# Substitutions in an antibody Fv against an SMI1/KNR4 family protein

The target was an SMI1/KNR4 family protein from Eubacteriales, possibly a single domain of it.

Target sequence: MKLILRLLSIDKIEDFEKIYRMVLPEKYKLFIIEFGGGYFGYANIYSLDNSSNYFIMKHKSFVPNVYLPIADNGCGDFYVLKCNGEYCSDKIYYYTHDSQEITETAYHDILEYLLDVGLKAL

Starting Fv, numbered sequentially along each chain: VH: EVQLVESGGGLVQPGGSLRLSCAASGFDISGYWMSWVRQAPGKGLEWVANISASGSKTYYLDSLKGRFTISRDNAKNSLYLQMNSLRAEDTAVYYCARLPALNETPDVPWGQGTLVTVSS VL: DIQMTQSPSSLSASVGDRVTITCRASQGINNFVAWYQQKPGKAPKLLLYAQRPLGSGVPSRFSGSGSGTDFTLTISSLQPEDFATYYCQQDYGDTLTFGQGTKVEIK

Computed backbone of the complex, before any changes:
């Protein structure tokens, strides 16, 4: 397992939420504070840092507007959060680029996603 | 049927106070940042204040800090602006607006505004 | 505070003309610019946000360009209903400052 960690300050998260007028799920924010984004095992988690090559908003145009892409599978598909107004929910959805479809995953939050996808190989 | 309606404007003397209200219908404001914008007669638009969806964050035009307070009551689907120590330069039409965001589809029309006149 | 310097302050044009209005931010605002249209006696109406036509029923003749500090609103073929005042607004800083406006008048 290869971990590439880049810690984010709470200020960077608050700046992101203010600038983009989004309220991110608390479990997601707690993870990003500790890891900052990048590879978590086999999961490529997008960063909230706008200087990162993996900045989350660089991928926003690939999915429908009510979704926020938080990770990818390395093959053009995305794991996404669904947002209602400015509030983004914990539930993880999957965007398939070939069919341009959104499907519900079994992951109720990012922690379940990380345990299954990120850590399962190591 | 989606609308914002401002009220509470009127004539007030310098040093007085007014409380503006904005009632939303056809959508729930609780998920959205809201704003007050004003326009003096014959002048351009001037941003006044913002409030976050929860009400936990507020931002003001620097010259208005300490005199104006933005607030919201999500249960009543309403936004407020408390204006104290009013001055002649505060004379304007005051508009209520929902702030746009990239994860949204079409915007909500602004209200038609409420006129505040500060004159002795 | 981030200042928005809008130009021109007014212009006269004929129906069918291509009209451009510019705004310059005093510092980088990425693409967080809003464009509003206001007709006399009416509330402002959102046209574009971050180059997207997020306003209600915005005609395709309205488009935005630019990033960083320099932004342009373009009306590709001016129509009679486009006679109005246009405002840019930065939506990046703690304060959401407007440009001073551009009045578009029919020749």

Every structure and binding effect described here was predicted by computation, not measured.

## Heavy CDR1 and light CDR3

Trial 1 combined heavy G31R + light Y92S. Heavy Gly31 shared a backbone hydrogen bond with target Glu86, and light Tyr92 rested against target Ile19. I'd call the pair a predicted winner for binding, and it became the template. Arg31 kept the backbone bond and reached target Asn84, while Ser92 only grazed Ile19. Either substitution might have been responsible.

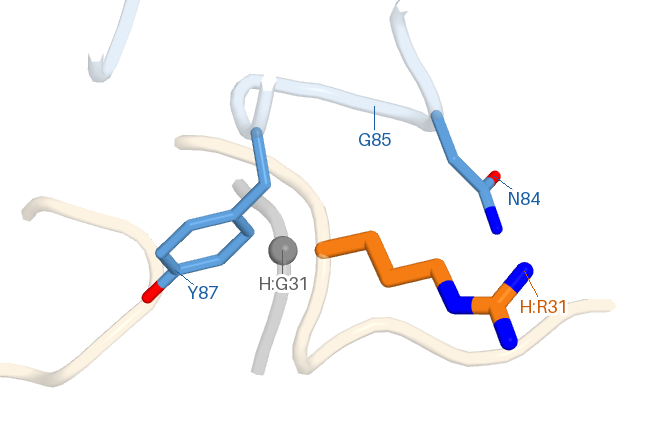
Heavy G31R near target Asn84, Gly85 and Tyr87, with the old side chain gray, the new one orange and target residues blue. Only one of the repeated predictions is pictured each time, with dashes for its possible hydrogen bonds; some don't hold up in repeat predictions, and the text doesn't count them.

Trial 2, light S92Y, restored tyrosine where serine had grazed target Ile19. Predicted binding improved, making this the template. Tyr92 had no stable target contact, but heavy Arg31 gained target Tyr87 and heavy Tyr59 regained target Lys18, so the benefit may have been indirect. Only G31R now separated the template from the start, showing that it helped alone, probably by covering surface that glycine could not reach.

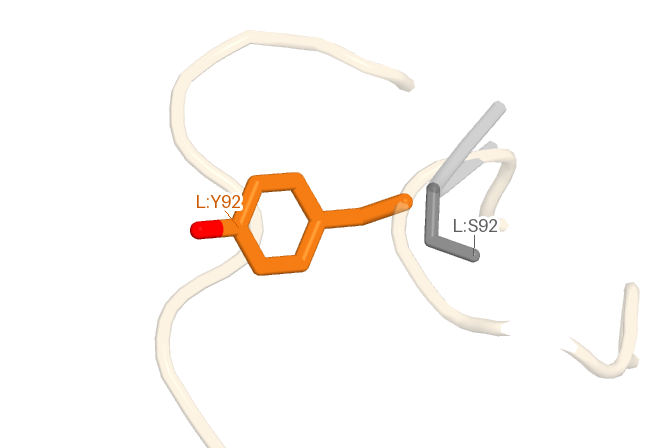
Light S92Y, with no target residue near enough to draw.

## Heavy CDR2, heavy CDR3 and the light-chain loops

Trial 3 paired heavy P100S + light L54V. The backbone of heavy Pro100 hydrogen-bonded to target Arg21, while light Leu54 had no consistent contact. Relative to the template, the pair was likely very detrimental to modelled binding. No reliable complex emerged. Losing proline may have loosened heavy CDR3, although L54V could also have contributed.

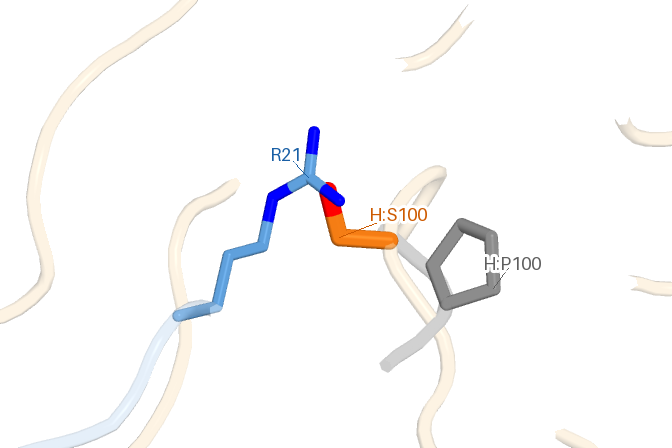
Heavy P100S beside target Arg21, with the variant superimposed on the template's pose.

Trial 4 was heavy A53P, in CDR2, where alanine touched target Glu86 and bonded to it through the backbone. Against the target, this variant was predicted to perform worse than the template. Pro53 leaned on target Tyr87 instead. Proline has no backbone NH and restricts loop shape, either of which could explain the lost bond.

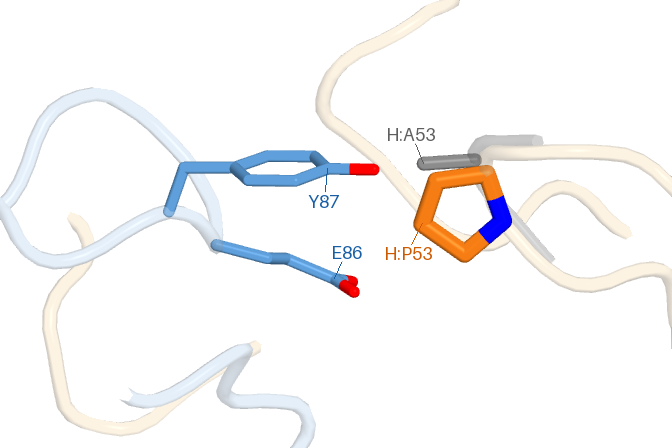
Heavy A53P with target Glu86 and Tyr87.

Trial 5, heavy N103A, replaced a CDR3 asparagine that touched target Met22 and hydrogen-bonded to the backbone of target Gly85. I'd call it a loser for predicted binding. Ala103 touched only target Cys83, and heavy Arg31 lost target Tyr87. A methyl group cannot hydrogen-bond, so the site probably favored the polar amide.

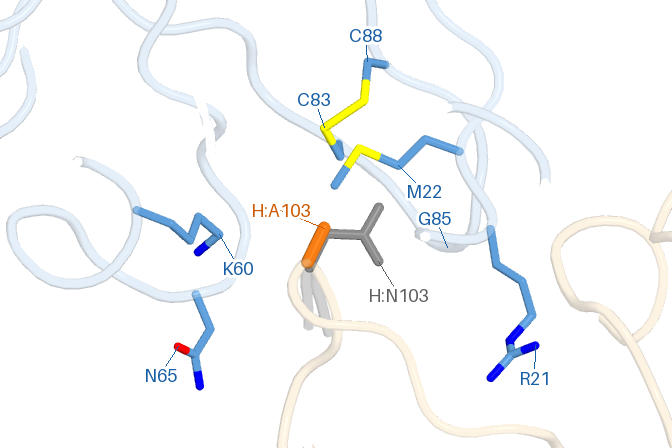
Heavy N103A among target residues including Met22, Cys83 and Gly85.

Trial 6 made light G93Q, at a CDR3 glycine that brushed target Lys18. Computed binding was severely impaired, and the Fv could not be placed with confidence. The loop may have needed glycine's backbone freedom or lacked room for a side chain, but the contacts did not settle this.

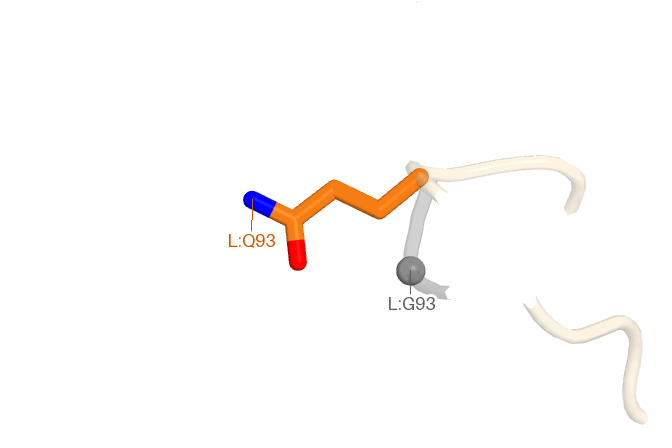
Light G93Q, with no target residue within drawing range.

Trial 7 combined heavy A53P + light R52S. Heavy Ala53 bonded to target Glu86, while light Arg52 hydrogen-bonded to target Asn65 and sat near the like-charged target Lys60. The combination was predicted to be highly detrimental relative to the template and gave no trustworthy binding mode. It fared worse than A53P alone, suggesting that Ser52 added a cost in that already weakened background.

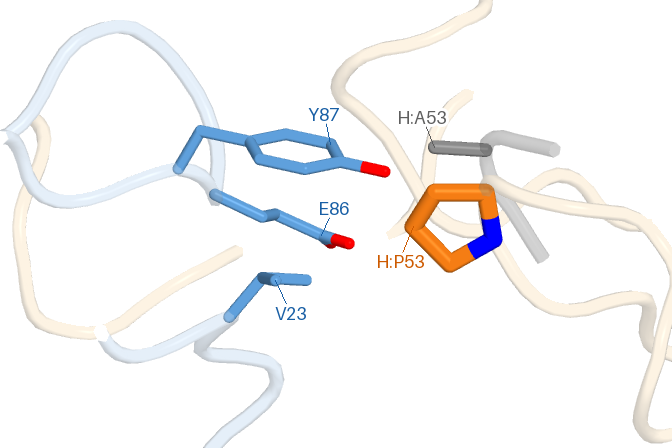
Heavy A53P near target Val23, Glu86 and Tyr87.

## The heavy loops and the target's Lys18 to Arg21 stretch

Trial 8 made heavy R31L + S54W + E104S. Arg31 lay against target Asn84 and Tyr87 and bonded to the Glu86 backbone. Ser54 skimmed target Tyr87, and Glu104 skimmed target Asn65 and Gly85. The variant performed far worse than the template in the prediction, with no dependable pose. Losing arginine's reach or crowding Tyr87 with tryptophan were plausible causes, but no substitution was isolated.

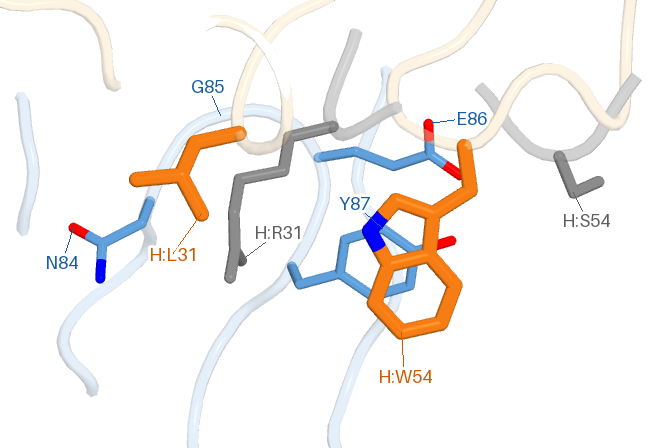
Heavy R31L + S54W beside target Asn84, Gly85, Glu86 and Tyr87.

Trial 9 was heavy L99T + light Y49F + light L96I. Heavy Leu99 pressed against target Arg21, the light framework residue Tyr49 hydrogen-bonded to it, and light Leu96 had no regular contact. I'd call this a big loser for predicted binding. Thr99 still met Arg21 and Ile96 brushed it, but Phe49, lacking the hydroxyl, lost contact. Heavy Ala53 also let go of target Glu86. Poorer support around Arg21 was a reasonable explanation, though the blame could not be divided.

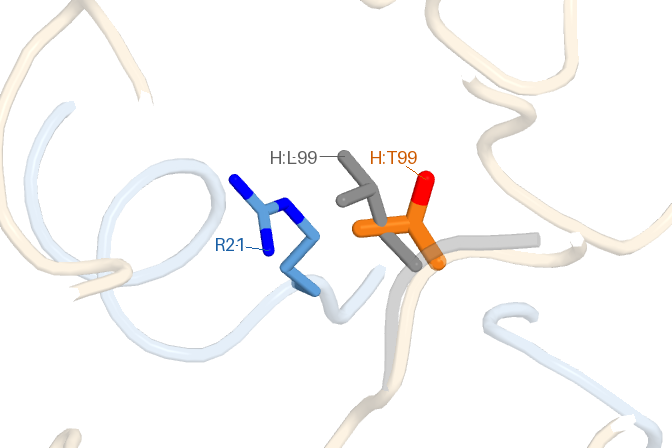
Heavy L99T next to target Arg21.

Trial 10, light F32L, changed a CDR1 ring that rested on target Ile19 and Tyr20. Binding was predicted to improve, and the variant became the template. Leu32 kept Tyr20, while light Tyr92 took over Ile19. The smaller hydrophobic side chain may have let its neighbor settle against the target.

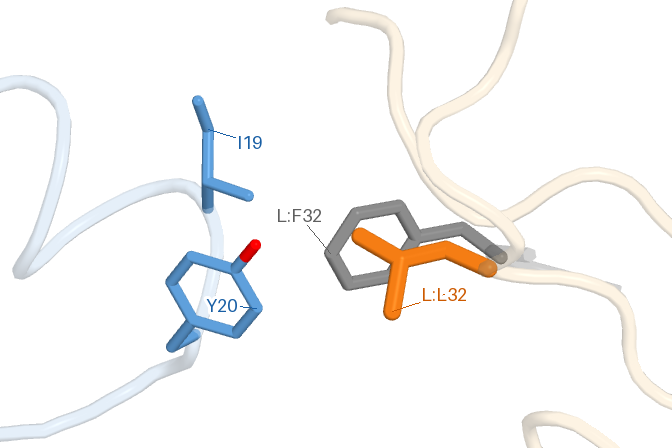
Light F32L with target Ile19 and Tyr20.

Trial 11 rewrote heavy CDR1 with R31T + Y32T + W33N. Arg31 contacted target Asn84 and Glu86, and Tyr32 covered target Gly85. Trp33 lay against target Lys18 and Arg21 and hydrogen-bonded to Glu86. These substitutions were likely very detrimental to computed binding, and no credible complex formed. Shrinking all three side chains presumably removed too much contact surface.

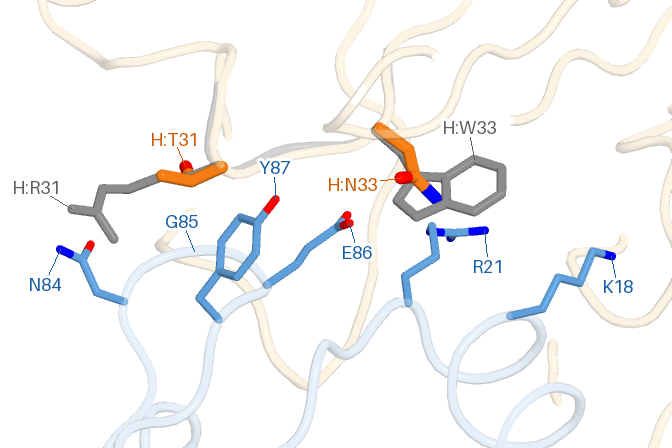
Heavy W33N + R31T overlaid on the template's pose, near target residues including Lys18, Arg21 and Glu86.

## Heavy CDR3 and its light-chain partners

Trial 12 was heavy N103F, at an asparagine then touching target Met22 and Cys83. This variant's predicted performance was worse than the template's. The ring kept those contacts and added target Lys60, Val66, Tyr67, Leu68 and Cys88, but heavy Leu102 lost its backbone bond to Lys60. More contact did not mean a better fit. Together with N103A, this suggested a preference for a modestly sized polar residue.

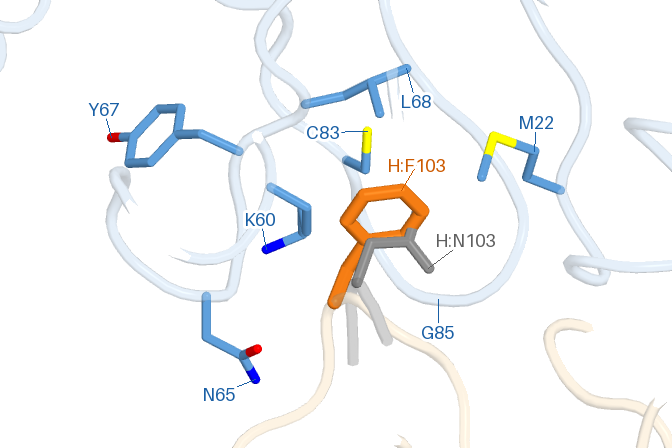
Heavy N103F among target residues including Met22, Lys60, Tyr67, Leu68 and Cys83.

Trial 13, heavy P100Y, replaced the proline whose backbone bonded to target Arg21. I'd call it a predicted loser for binding. Tyr100 kept that bond, but light Tyr49 lost its own to Arg21. As with the serine variant, proline's control of loop shape may have been what was missing.

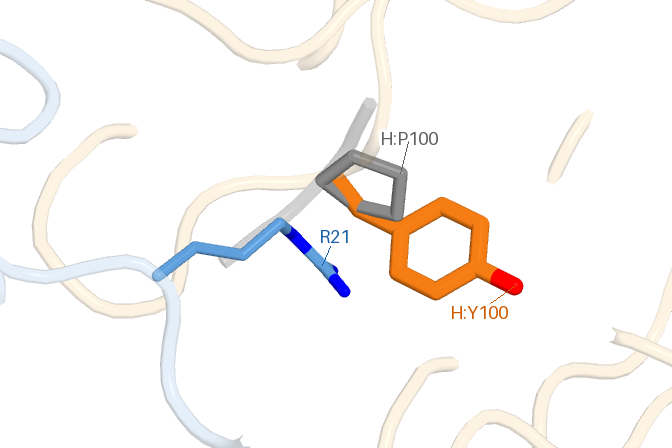
Heavy P100Y beside target Arg21.

Trial 14 combined heavy A101S + light R52T + light D91E. Heavy Ala101 brushed target Tyr20 and Arg21. Light Arg52 bonded to target Asn65 near Lys60, and light Asp91 formed a salt bridge with Arg21. Modelled binding improved, and all three entered the template. Ser101 grazed target Gly85 and Glu86, Thr52 made no lasting contact, and Glu91 kept the salt bridge. Heavy Asn103 gained a hydrogen bond to Lys60. Relief of repulsion near that lysine may have helped, but no substitution could be credited alone. Arg52's bond to Asn65 was evidently dispensable here.

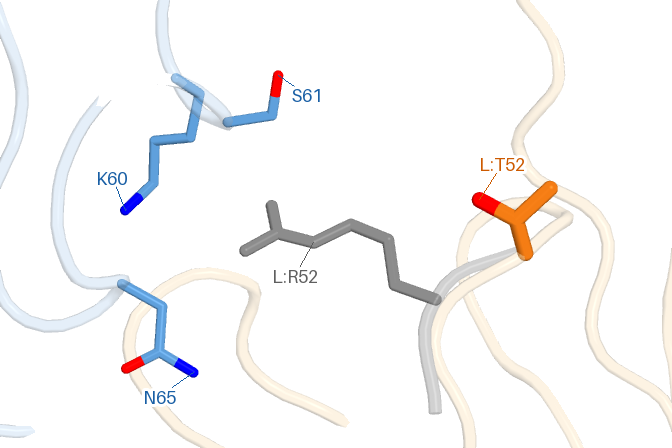
Light R52T near target Lys60, Ser61 and Asn65.

Trial 15 made heavy E104L, where glutamate only skimmed target Asn65 and Gly85. Relative to the template, it was likely very detrimental to predicted binding. Leu104 settled against Gly85, but heavy Arg31, Tyr59 and Leu99 lost target Tyr87, Lys18 and Arg21, respectively. Those scattered losses suggested that the Fv had shifted, though the local contacts did not explain why.

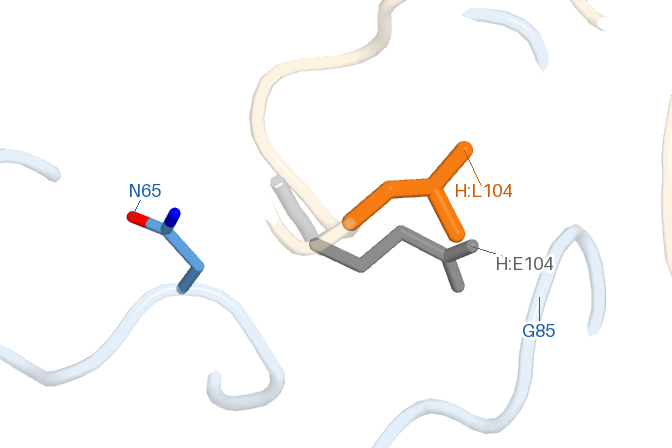
Heavy E104L with target Asn65 and Gly85.

## What the target wanted from a binder

The best design came from trial 14 and was predicted to bind far better than the start, with a confidently modelled interface. It carried heavy G31R + A101S and light F32L + R52T + D91E.

Its sequence was: VH: EVQLVESGGGLVQPGGSLRLSCAASGFDISRYWMSWVRQAPGKGLEWVANISASGSKTYYLDSLKGRFTISRDNAKNSLYLQMNSLRAEDTAVYYCARLPSLNETPDVPWGQGTLVTVSS VL: DIQMTQSPSSLSASVGDRVTITCRASQGINNLVAWYQQKPGKAPKLLLYAQTPLGSGVPSRFSGSGSGTDFTLTISSLQPEDFATYYCQQEYGDTLTFGQGTKVEIK

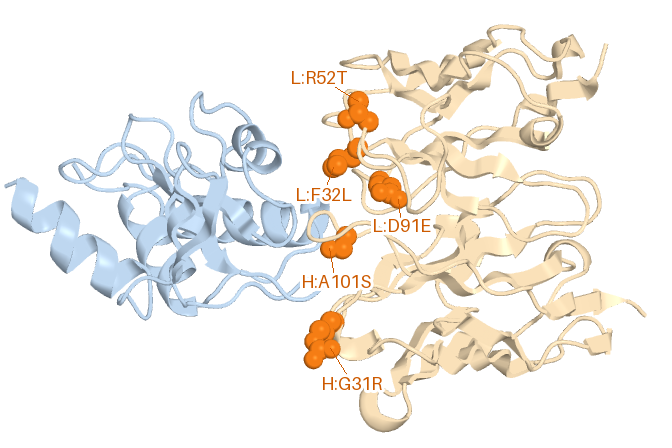
The final complex, with the target pale blue, the Fv pale orange and side chains differing from the start as orange spheres.

The predictions favored a binder that held two stretches of the target. Along target Lys18 to Arg21, acidic light Asp94 and Glu91 paired with the lysine and arginine, respectively. Heavy Trp33, Tyr59 and Leu99 lay against those long side chains. Target Ile19 and Tyr20 suited hydrophobic cover from light Tyr92, light Leu32 and heavy Leu102, with leucine preferred over phenylalanine at light 32.

Along target Cys83 to Tyr87, the predictions favored a long arginine at heavy 31, kept alongside the aromatic Tyr32 and Trp33, and a small alanine at heavy 53. Heavy 103 did best as asparagine, whose amide bonded to target Lys60 and the Gly85 backbone.

The predictions argued against proline at heavy 53, a tiny or bulky nonpolar residue at heavy 103, and shrinking heavy CDR1 wholesale. They also favored keeping heavy Pro100, heavy Glu104 and light Gly93, which seemed to matter more than their modest contacts suggested.